# Design review: an antibody Fv against a bacterial MSMEG_0570 family protein

Target, a MSMEG_0570 family protein or one domain of it: MPEVDFRIRWPDGSEETCYSPSTAIRTYLSAGTSYPLRDFMDRSLAGLDLAAQRVEAKYGFRCTSADAQAARLTARAAEFSPEETIKCLSMT

Starting Fv: VH: QVQLVQSGAEVKKPGASVKVSCKAFGYTFTTYAIHWVRQAPGQGLEWVGWIYNKYGVTKYAQKFQGRVTMTRDTSISTAYMELSRLRSDDTAVYYCARKGFYGTDEGVSWGQGTMVTVSS VL: DIQMTQSPSSVSASVGDRVTIACQASQYISKYLNWYQQRPGKAPQLLIYKASSLKSGVPSRFSGSGSGTDFTLTINSLQPEDFATYYCQQDYRLPYTFGGGTKLEIK

Computed backbone of the complex, before any changes:
């Protein structure tokens, strides 16, 4: 399954590159789109969980990289309020 | 069906700590948050904080920052709230509530409440 | 913090009456306003979320409206089981905050 990198800008202006082990994330997030943080977290966690499920189904083990990415997003999101804006800058 | 069962009533002295448990049944514990809300006798509701069960990520209301710790044990589907350096104005019923990560949806469910009494 | 102001603080009404409860936020909260019912000695129960979405299983005599800062809960044709305290709550911005409550009593 092709991996996807997606770059985001947090409400404080900081940017980071995130990783998905499959293209599943593309059905949840769109490049160039701004989201309320509550919407972004719902979308990104669902997309990363689906990606981890696809890896497990194909290879027989849970993808730890997808879970690590989801944990990082969750920890970072707790620093902000759910109405603040986060932007998906790009997907490659 | 969804059910949250909380630990029993507690009586504490000022300066002590209390740890309230909230055991979840009937759903996948790790896909939800647990929010903690308290209600002093004859008063309204006050949000204390939340924990996202899958990763243990927490957020506390500023009023409780430094005195509250929220944890969970995913192996027994149980969330905990510990409040330290208790004062008489911490006397309240403490509720746990299941909510989605980003807040209230129709899947919200509440525990029965745990009375915590702080008195000399 | 966003302050939530409910009015009235209490209301007396009869079975069959129509009751309206107001909730005002001190700042813009979009539609992120929830209504809870609390019977004496019981935990709160969700009635309405996102200002106007009725929780599954809640009777259609309950309705909610509003957005921005001004919100209303309406109960049409009161039933004996509706005598309780009602709270609004915003979940737009942390910390989440509740209104002071409206006690609905039988006349």
């Amino acid at each position: 399954m092709p991996e996807v990198d997606f770059r985001i800008r947090w409400p404080d202006g900081s940017e980071e590159t995130c990783y998905s082990p499959s293209t599943a994330i593309r059905t949840y997030l769109s490049a160039g789109t701004s989201y309320p943080l509550r919407d972004f977290m719902d979308r990104s966690l669902a997309g990363l969980d689906l990606a981890a499920q696809r890896v497990e189904a194909k290879y027989g083990f849970r993808c730890t990289s997808a879970d690590a990415q989801a944990a990082r997003l969750t920890a970072r999101a707790a620093e902000f309020s759910p109405e603040e804006t986060i932007k998906c800058l790009s997907m490659t | 069906q969804v059910q949250l069962v909380q630990s029993g009533a507690e009586v504490k002295k000022p300066g002590a700590s209390v740890k309230v448990s909230c055991k979840a049944f009937g759903y996948t514990f790790t896909t939800y948050a647990i929010h903690w809300v308290r209600q002093a006798p004859g008063q309204g509701l006050e949000w204390v904080g939340w924990i996202y069960n899958k990763y243990g990520v927490t957020k506390y209301a500023q009023k409780f920052q430094g005195r509250v710790t929220m944890t969970r044990d995913t192996s027994i589907s149980t969330a905990y709230m510990e409040l330290s350096r208790l004062r008489s104005d911490d006397t309240a019923v403490y509720y746990c509530a299941r909510k989605g990560f980003y807040g209230t949806d129709e899947g919200v469910s509440w525990g029965q409440g745990t009375m915590v009494t702080v008195s000399s | 913090d966003i302050q939530m102001t409910q009015s009235p603080s209490s209301v007396s009404a009869s079975v069959g009456d129509r009751v309206t409860i107001a909730c005002q936020a001190s700042q813009y909260i979009s539609k992120y306003l929830n209504w809870y019912q609390q019977r004496p000695g019981k935990a709160p129960q969700l009635l309405i979320y996102k200002a106007s979405s009725l929780k599954s299983g809640v009777p259609s005599r309950f309705s909610g409206s509003g957005s921005g800062t001004d919100f209303t809960l309406t109960i049409n044709s009161l039933q004996p089981e509706d005598f309780a305290t009602y709270y609004c709550q915003q979940d737009y911005r942390l910390p989440y905050t509740f209104g002071g409550g409206t006690k609905l009593e039988i006349k």

The site runs along a target helix bearing Ala70, Ala71, Thr74, Ala75 and Ala78, into a loop containing Pro82 and Glu83. Another helical stretch contributes Arg38, Met41, Leu45 and Asp49. Target residues have no prefix, while H: and L: mark the antibody's heavy and light chains, each numbered sequentially.

In the starting design, H:Tyr52, H:Tyr55, H:Val57 and H:Phe101 gather around Thr74. H:Lys54 forms a salt bridge with Asp49 while lying near the like-charged Arg62. H:Tyr102 meets Arg38, and L:Tyr92 rests against Glu83.

All structures and outcomes here are model predictions, untested by experiment. Each design is made from and compared with the incumbent, the best design up to that point.

## The heavy chain around Thr74

H:Val57Asn, in CDR-H2, is predicted to weaken binding greatly. The valine lies against Thr74 and Ala75, whereas the asparagine variant cannot be placed reliably on the target. Its contacts are therefore unknown, although a polar amide is plausibly a poor partner for this methyl-rich surface. The starting design remains the incumbent.

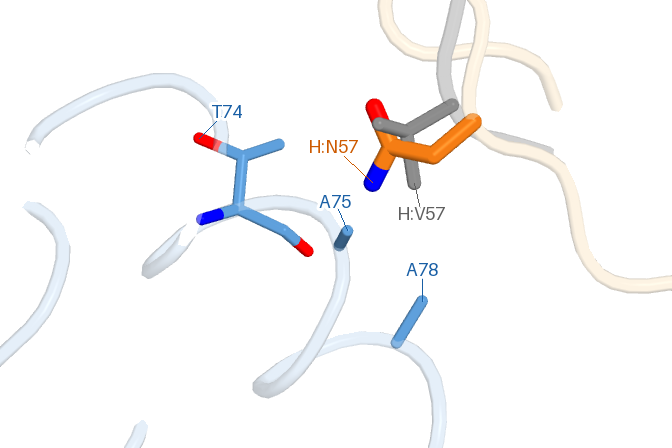
H:Val57Asn is overlaid on the earlier pose, with the old side chain in gray, the new one in orange, and target Thr74, Ala75 and Ala78 in blue. Each close-up shows one of several predicted models, with close polar atoms joined by dashes; some don't hold up in repeat predictions, and the text doesn't count them.

H:Phe101Leu, in CDR-H3, is expected to enhance affinity greatly. The phenylalanine sits against Thr74, while the leucine only grazes Thr74 and Leu45. Elsewhere, H:Tyr55 gains contact with Asp67 and H:Thr104 forms a hydrogen bond to Arg38. A smaller hydrophobic residue may let the surrounding loops settle more favorably. This design becomes the incumbent.

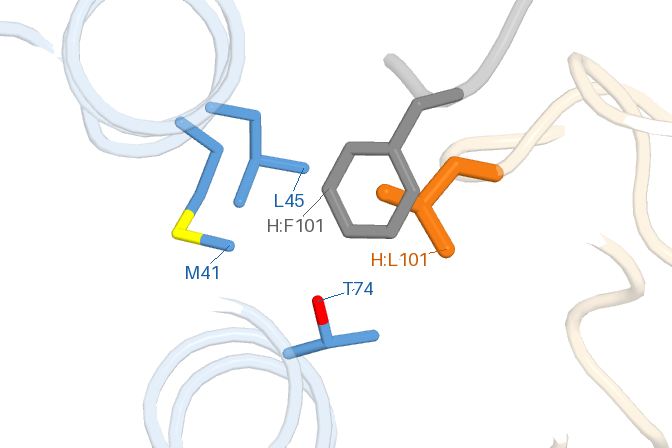
H:Phe101Leu is shown with target Met41, Leu45 and Thr74.

## Between Arg38 and the Pro82 loop

With H:Tyr102Phe, predicted binding is about unchanged. The CDR-H3 tyrosine contacts Arg38, Met41 and Pro82. Phenylalanine, lacking the hydroxyl, keeps these and adds Leu37 and Ala77, but the hydrogen bond from H:Thr104 to Arg38 disappears. The gain and loss may cancel, and the incumbent stays.

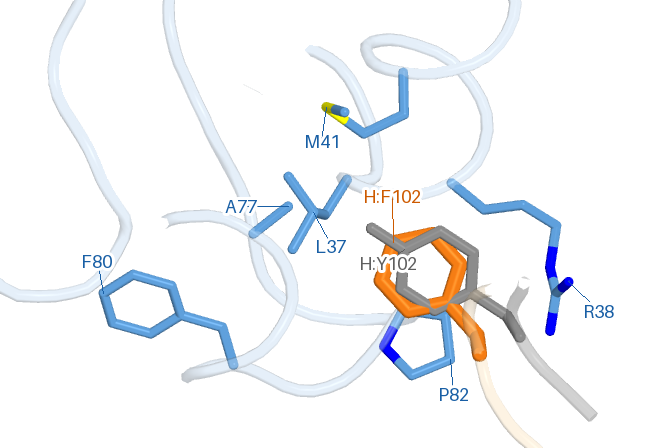
H:Tyr102Phe is shown among target Leu37, Arg38, Met41, Ala77, Phe80 and Pro82.

L:Tyr32Arg, in CDR-L1, is expected to leave affinity much the same. The tyrosine touches Pro82 and Glu83. Arginine keeps the Pro82 contact and forms a salt bridge with Glu83, but brings its positive charge near Arg38. L:Tyr92 gains a backbone hydrogen bond to Ser81 and L:Arg93 reaches Phe80, while H:Tyr55 loses Asp67, H:Lys59 loses Ala78 and H:Thr104 loses its bond to Arg38. Light-chain gains seem to offset heavy-chain losses, and the substitution is not adopted.

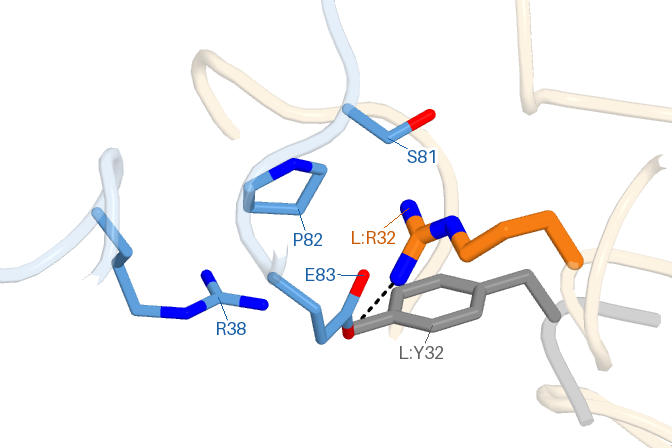
L:Tyr32Arg is shown beside target Arg38, Ser81, Pro82 and Glu83.

The CDR-H3 design H:Gly100Lys/H:Tyr102Phe is predicted to bind better. H:Phe102 again adds Leu37 and Ala77 to the tyrosine's contacts, while neither glycine nor lysine at H:100 touches the target consistently. Since H:Tyr102Phe alone is neutral, the lysine appears to matter, by itself or together with the phenylalanine. It might restrict the loop's flexibility, but its contacts offer no explanation. Both substitutions are carried forward.

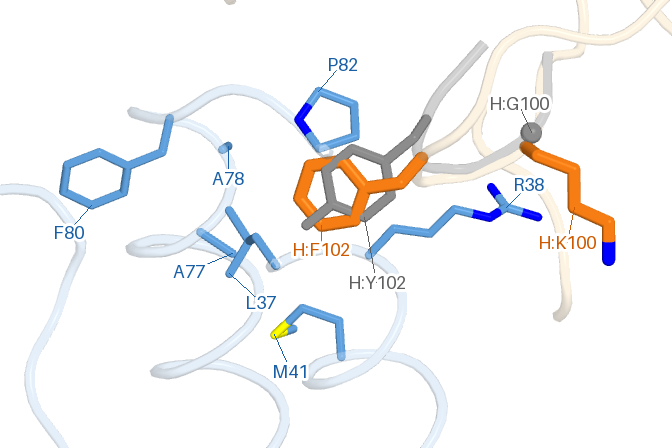
H:Gly100Lys/H:Tyr102Phe is shown with target residues including Leu37, Arg38, Met41, Ala77 and Pro82.

## The helix face from Ala71 to Ala78

H:Val57Ile/H:Leu101Asn is expected to be a much weaker binder. Isoleucine covers Ala71, Thr74 and Ala75 just as valine does. In the incumbent H:Leu101 rests against Thr74, which asparagine scarcely reaches. H:Tyr55 also loses Asp67, and L:Leu94 loses Ala78. Added polarity at H:101 or added bulk at H:57 could be responsible, and this design cannot separate them. Neither is kept.

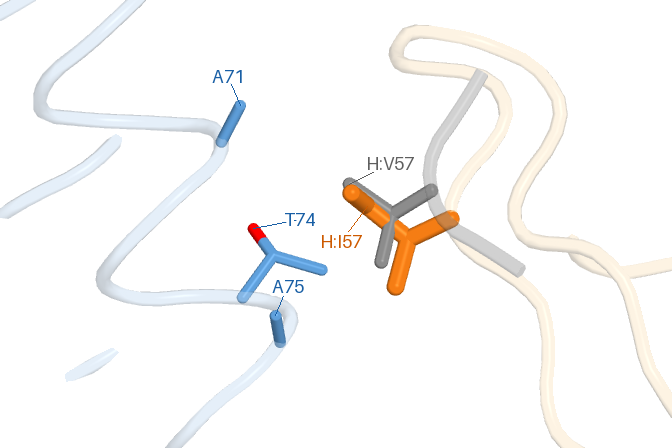
H:Val57Ile is shown against target Ala71, Thr74 and Ala75.

In CDR-L3, L:Leu94Pro is predicted to weaken binding. Both side chains contact Ala78, and the visible loss is elsewhere, between H:Phe102 and Arg38. Proline constrains the backbone and removes its amide hydrogen, so a change in loop shape may be passed on to CDR-H3. The leucine stays.

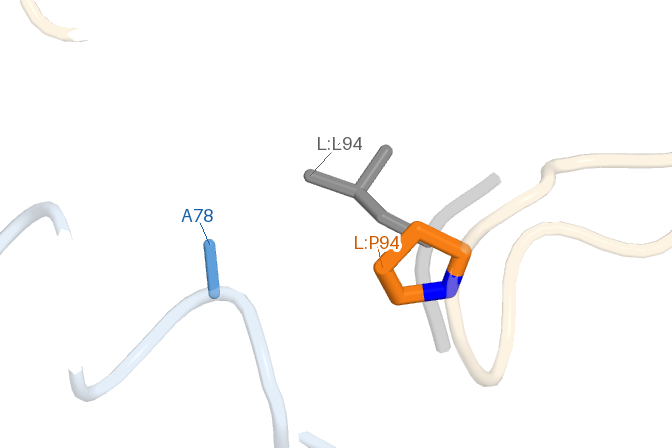
L:Leu94Pro is shown next to target Ala78.

## CDR-H3 and the light chain near Arg38 and Glu83

H:Gly103Ser/L:Tyr92Leu is expected to reduce affinity sharply. Neither residue at H:103 makes a lasting target contact. In CDR-L3, the tyrosine spans Ser81 and Glu83, but leucine reaches only Ser81. The hydrogen bond from L:Ser30 to Glu83 and the L:Leu94 contact with Ala78 also go. A looser light-chain fit is a plausible cause, though serine could also disturb CDR-H3. The incumbent is unchanged.

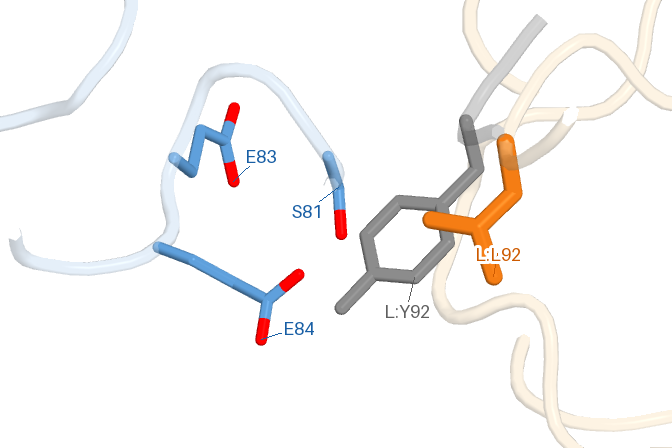
L:Tyr92Leu is shown with target Ser81, Glu83 and Glu84.

The H:Phe102Trp design is predicted to bind worse. Tryptophan retains the contacts with Arg38, Met41, Ala77 and Pro82 but gives up Leu37. The larger ring apparently fits less well in this version of the loop, and phenylalanine is retained.

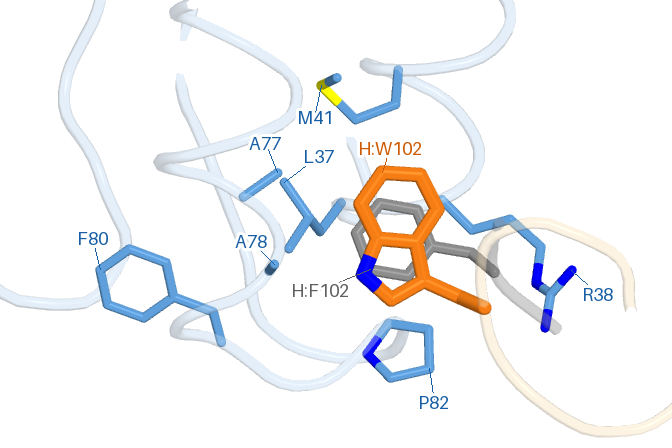
H:Phe102Trp is shown among target residues including Leu37, Arg38, Met41, Ala77 and Pro82.

For H:Phe102Trp/H:Gly103Arg, expected affinity is about level with the incumbent's. Here tryptophan keeps all of the phenylalanine's partners, including Leu37. Where glycine has no stable contact, arginine forms a salt bridge with Asp42 and lies against Arg38 despite their like charges. H:Leu101 loses Thr74. Comparison with H:Phe102Trp alone suggests that the arginine makes up for the tryptophan's cost, but with no net gain the pair is set aside.

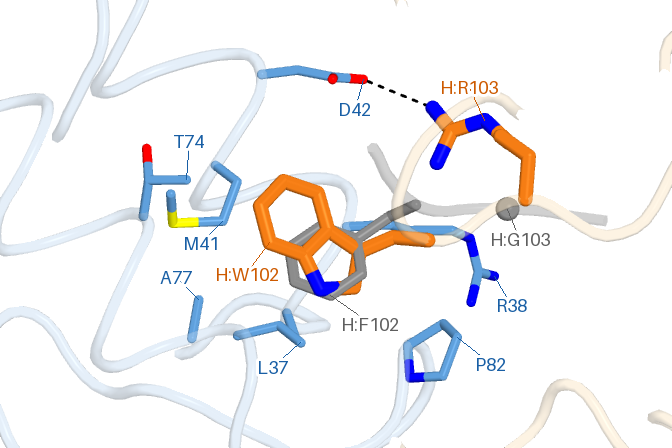
H:Phe102Trp/H:Gly103Arg is shown with target residues including Leu37, Arg38, Asp42 and Thr74.

L:Tyr32Arg, now on an incumbent carrying H:Lys100 and H:Phe102, is predicted to strengthen binding. Like the tyrosine, arginine lies along Pro82 and Glu83, this time without a salt bridge, and it is again close to Arg38. H:Phe102 gains Ala78 while releasing Leu37 and Arg38. These contacts do not clearly explain the gain, and charge pairing is an unlikely answer because the salt bridge appears in the earlier, neutral design. The substitution's value seems to depend on the neighboring CDR-H3 sequence. It joins the incumbent.

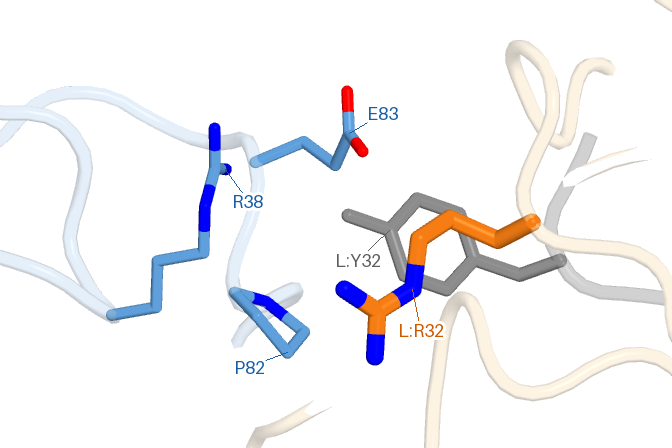
L:Tyr32Arg is shown with target Arg38, Pro82 and Glu83.

## Aromatic residues of CDR-H2 and CDR-L3

H:Tyr52Leu is predicted to bind far worse. Leucine keeps the tyrosine's contact with Thr74 and adds Ala75, but its neighbors rearrange. The salt bridge between H:Lys54 and Asp49 breaks, H:Val57 leaves Thr74, and H:Tyr55 trades Asp67 for Thr74. A new salt bridge from L:Arg32 to Glu83 does not make up the difference. The ring may help position the rest of CDR-H2, and it stays.

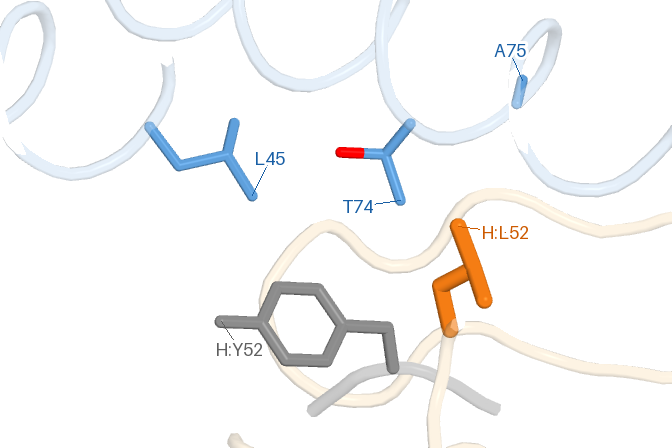
H:Tyr52Leu is shown near target Leu45, Thr74 and Ala75.

H:Tyr55Val/L:Tyr92Val is expected to reduce affinity greatly. In the incumbent, H:Tyr55 covers Asp67, Ala70 and Ala71, while L:Tyr92 touches Ser81 and makes a backbone hydrogen bond to it. No dependable pose emerges for the variant. Short, branched valines probably cannot cover the same surfaces, but the loss cannot be assigned to either substitution. Both tyrosines remain.

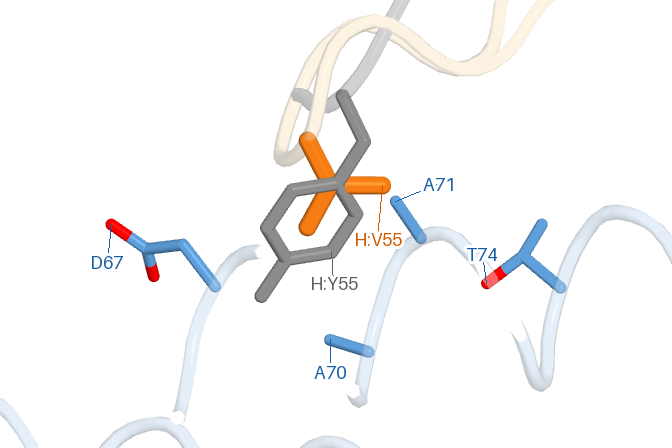
H:Tyr55Val is shown with target Asp67, Ala70, Ala71 and Thr74.

With H:Trp50Gln, the Fv is expected to be a far weaker binder. The tryptophan presses against Ala78, whereas glutamine only brushes it. A broad, rigid ring likely shields the alanine's methyl group better than a flexible polar chain, and may also brace the nearby loops. The incumbent keeps its tryptophan.

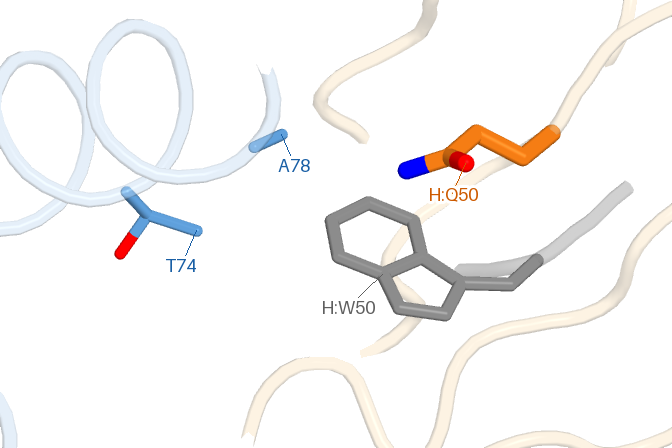
H:Trp50Gln is shown beside target Thr74 and Ala78.

## CDR-H3 between Thr74 and Arg38

H:Leu101Glu is predicted to weaken binding severely. Leucine contacts Thr74, but glutamate instead lies against Arg38 and forms a salt bridge with it, and the Fv adopts a different pose. The charge pair apparently cannot repay the loss of the original fit. The substitution is not kept.

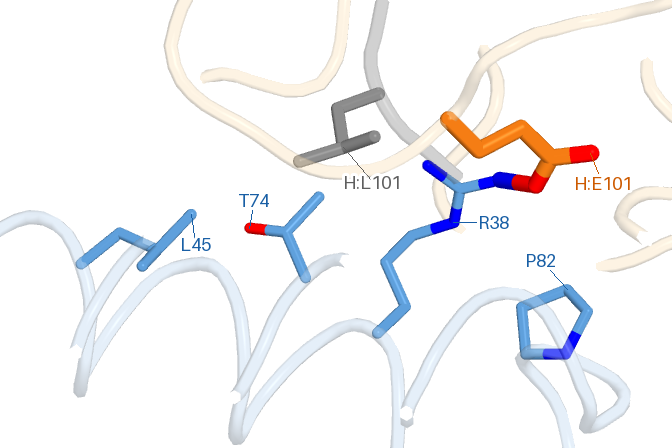
H:Leu101Glu is shown with target Arg38, Leu45, Thr74 and Pro82.

## The whole interface

The best design overall carries H:Gly100Lys/H:Phe101Leu/H:Tyr102Phe/L:Tyr32Arg. It is predicted to bind far better than the start, and its interface is modelled with confidence.

Its sequence: VH: QVQLVQSGAEVKKPGASVKVSCKAFGYTFTTYAIHWVRQAPGQGLEWVGWIYNKYGVTKYAQKFQGRVTMTRDTSISTAYMELSRLRSDDTAVYYCARKKLFGTDEGVSWGQGTMVTVSS VL: DIQMTQSPSSVSASVGDRVTIACQASQYISKRLNWYQQRPGKAPQLLIYKASSLKSGVPSRFSGSGSGTDFTLTINSLQPEDFATYYCQQDYRLPYTFGGGTKLEIK

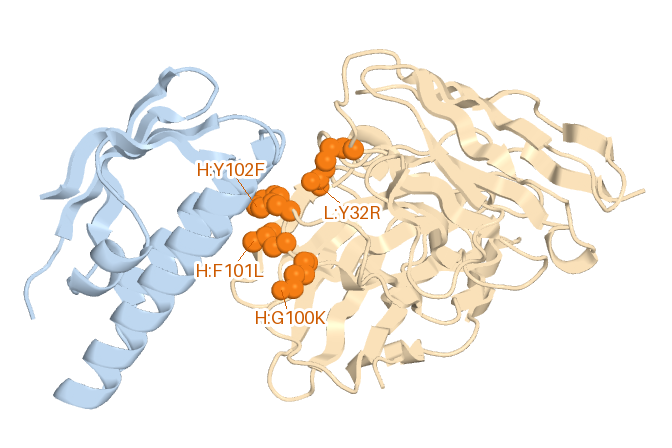
The whole complex is shown with the target in pale blue, the Fv in pale orange, and the side chains that differ from the start as orange spheres.

The predictions favor aromatic and compact nonpolar side chains over the target helix from Asp67 to Ala78. H:Trp50, H:Tyr52 and H:Val57 have the clearest support, since a single substitution at each is very costly, and L:94 prefers leucine to proline. H:Tyr55 and, at the target loop, L:Tyr92 also look worth keeping, although they are changed only in paired designs. H:Lys54 pairs with Asp49, L:Arg93 pairs with Glu84 and L:Ser30 hydrogen-bonds to Glu83, but these positions are never varied.

In CDR-H3, the predictions favor a medium-sized hydrophobic residue at H:101, where leucine does far better than phenylalanine or glutamate. They also favor H:Phe102 against Met41, Ala77 and Pro82, together with H:Lys100. With that pair present, arginine is preferred to tyrosine at L:32.

They disfavor polar replacements on the helix face, smaller residues in place of the CDR-H2 rings, and tryptophan alone at H:102. A new salt bridge is no reason by itself to keep a substitution, as none of the designs that gain one is predicted to bind better than its incumbent.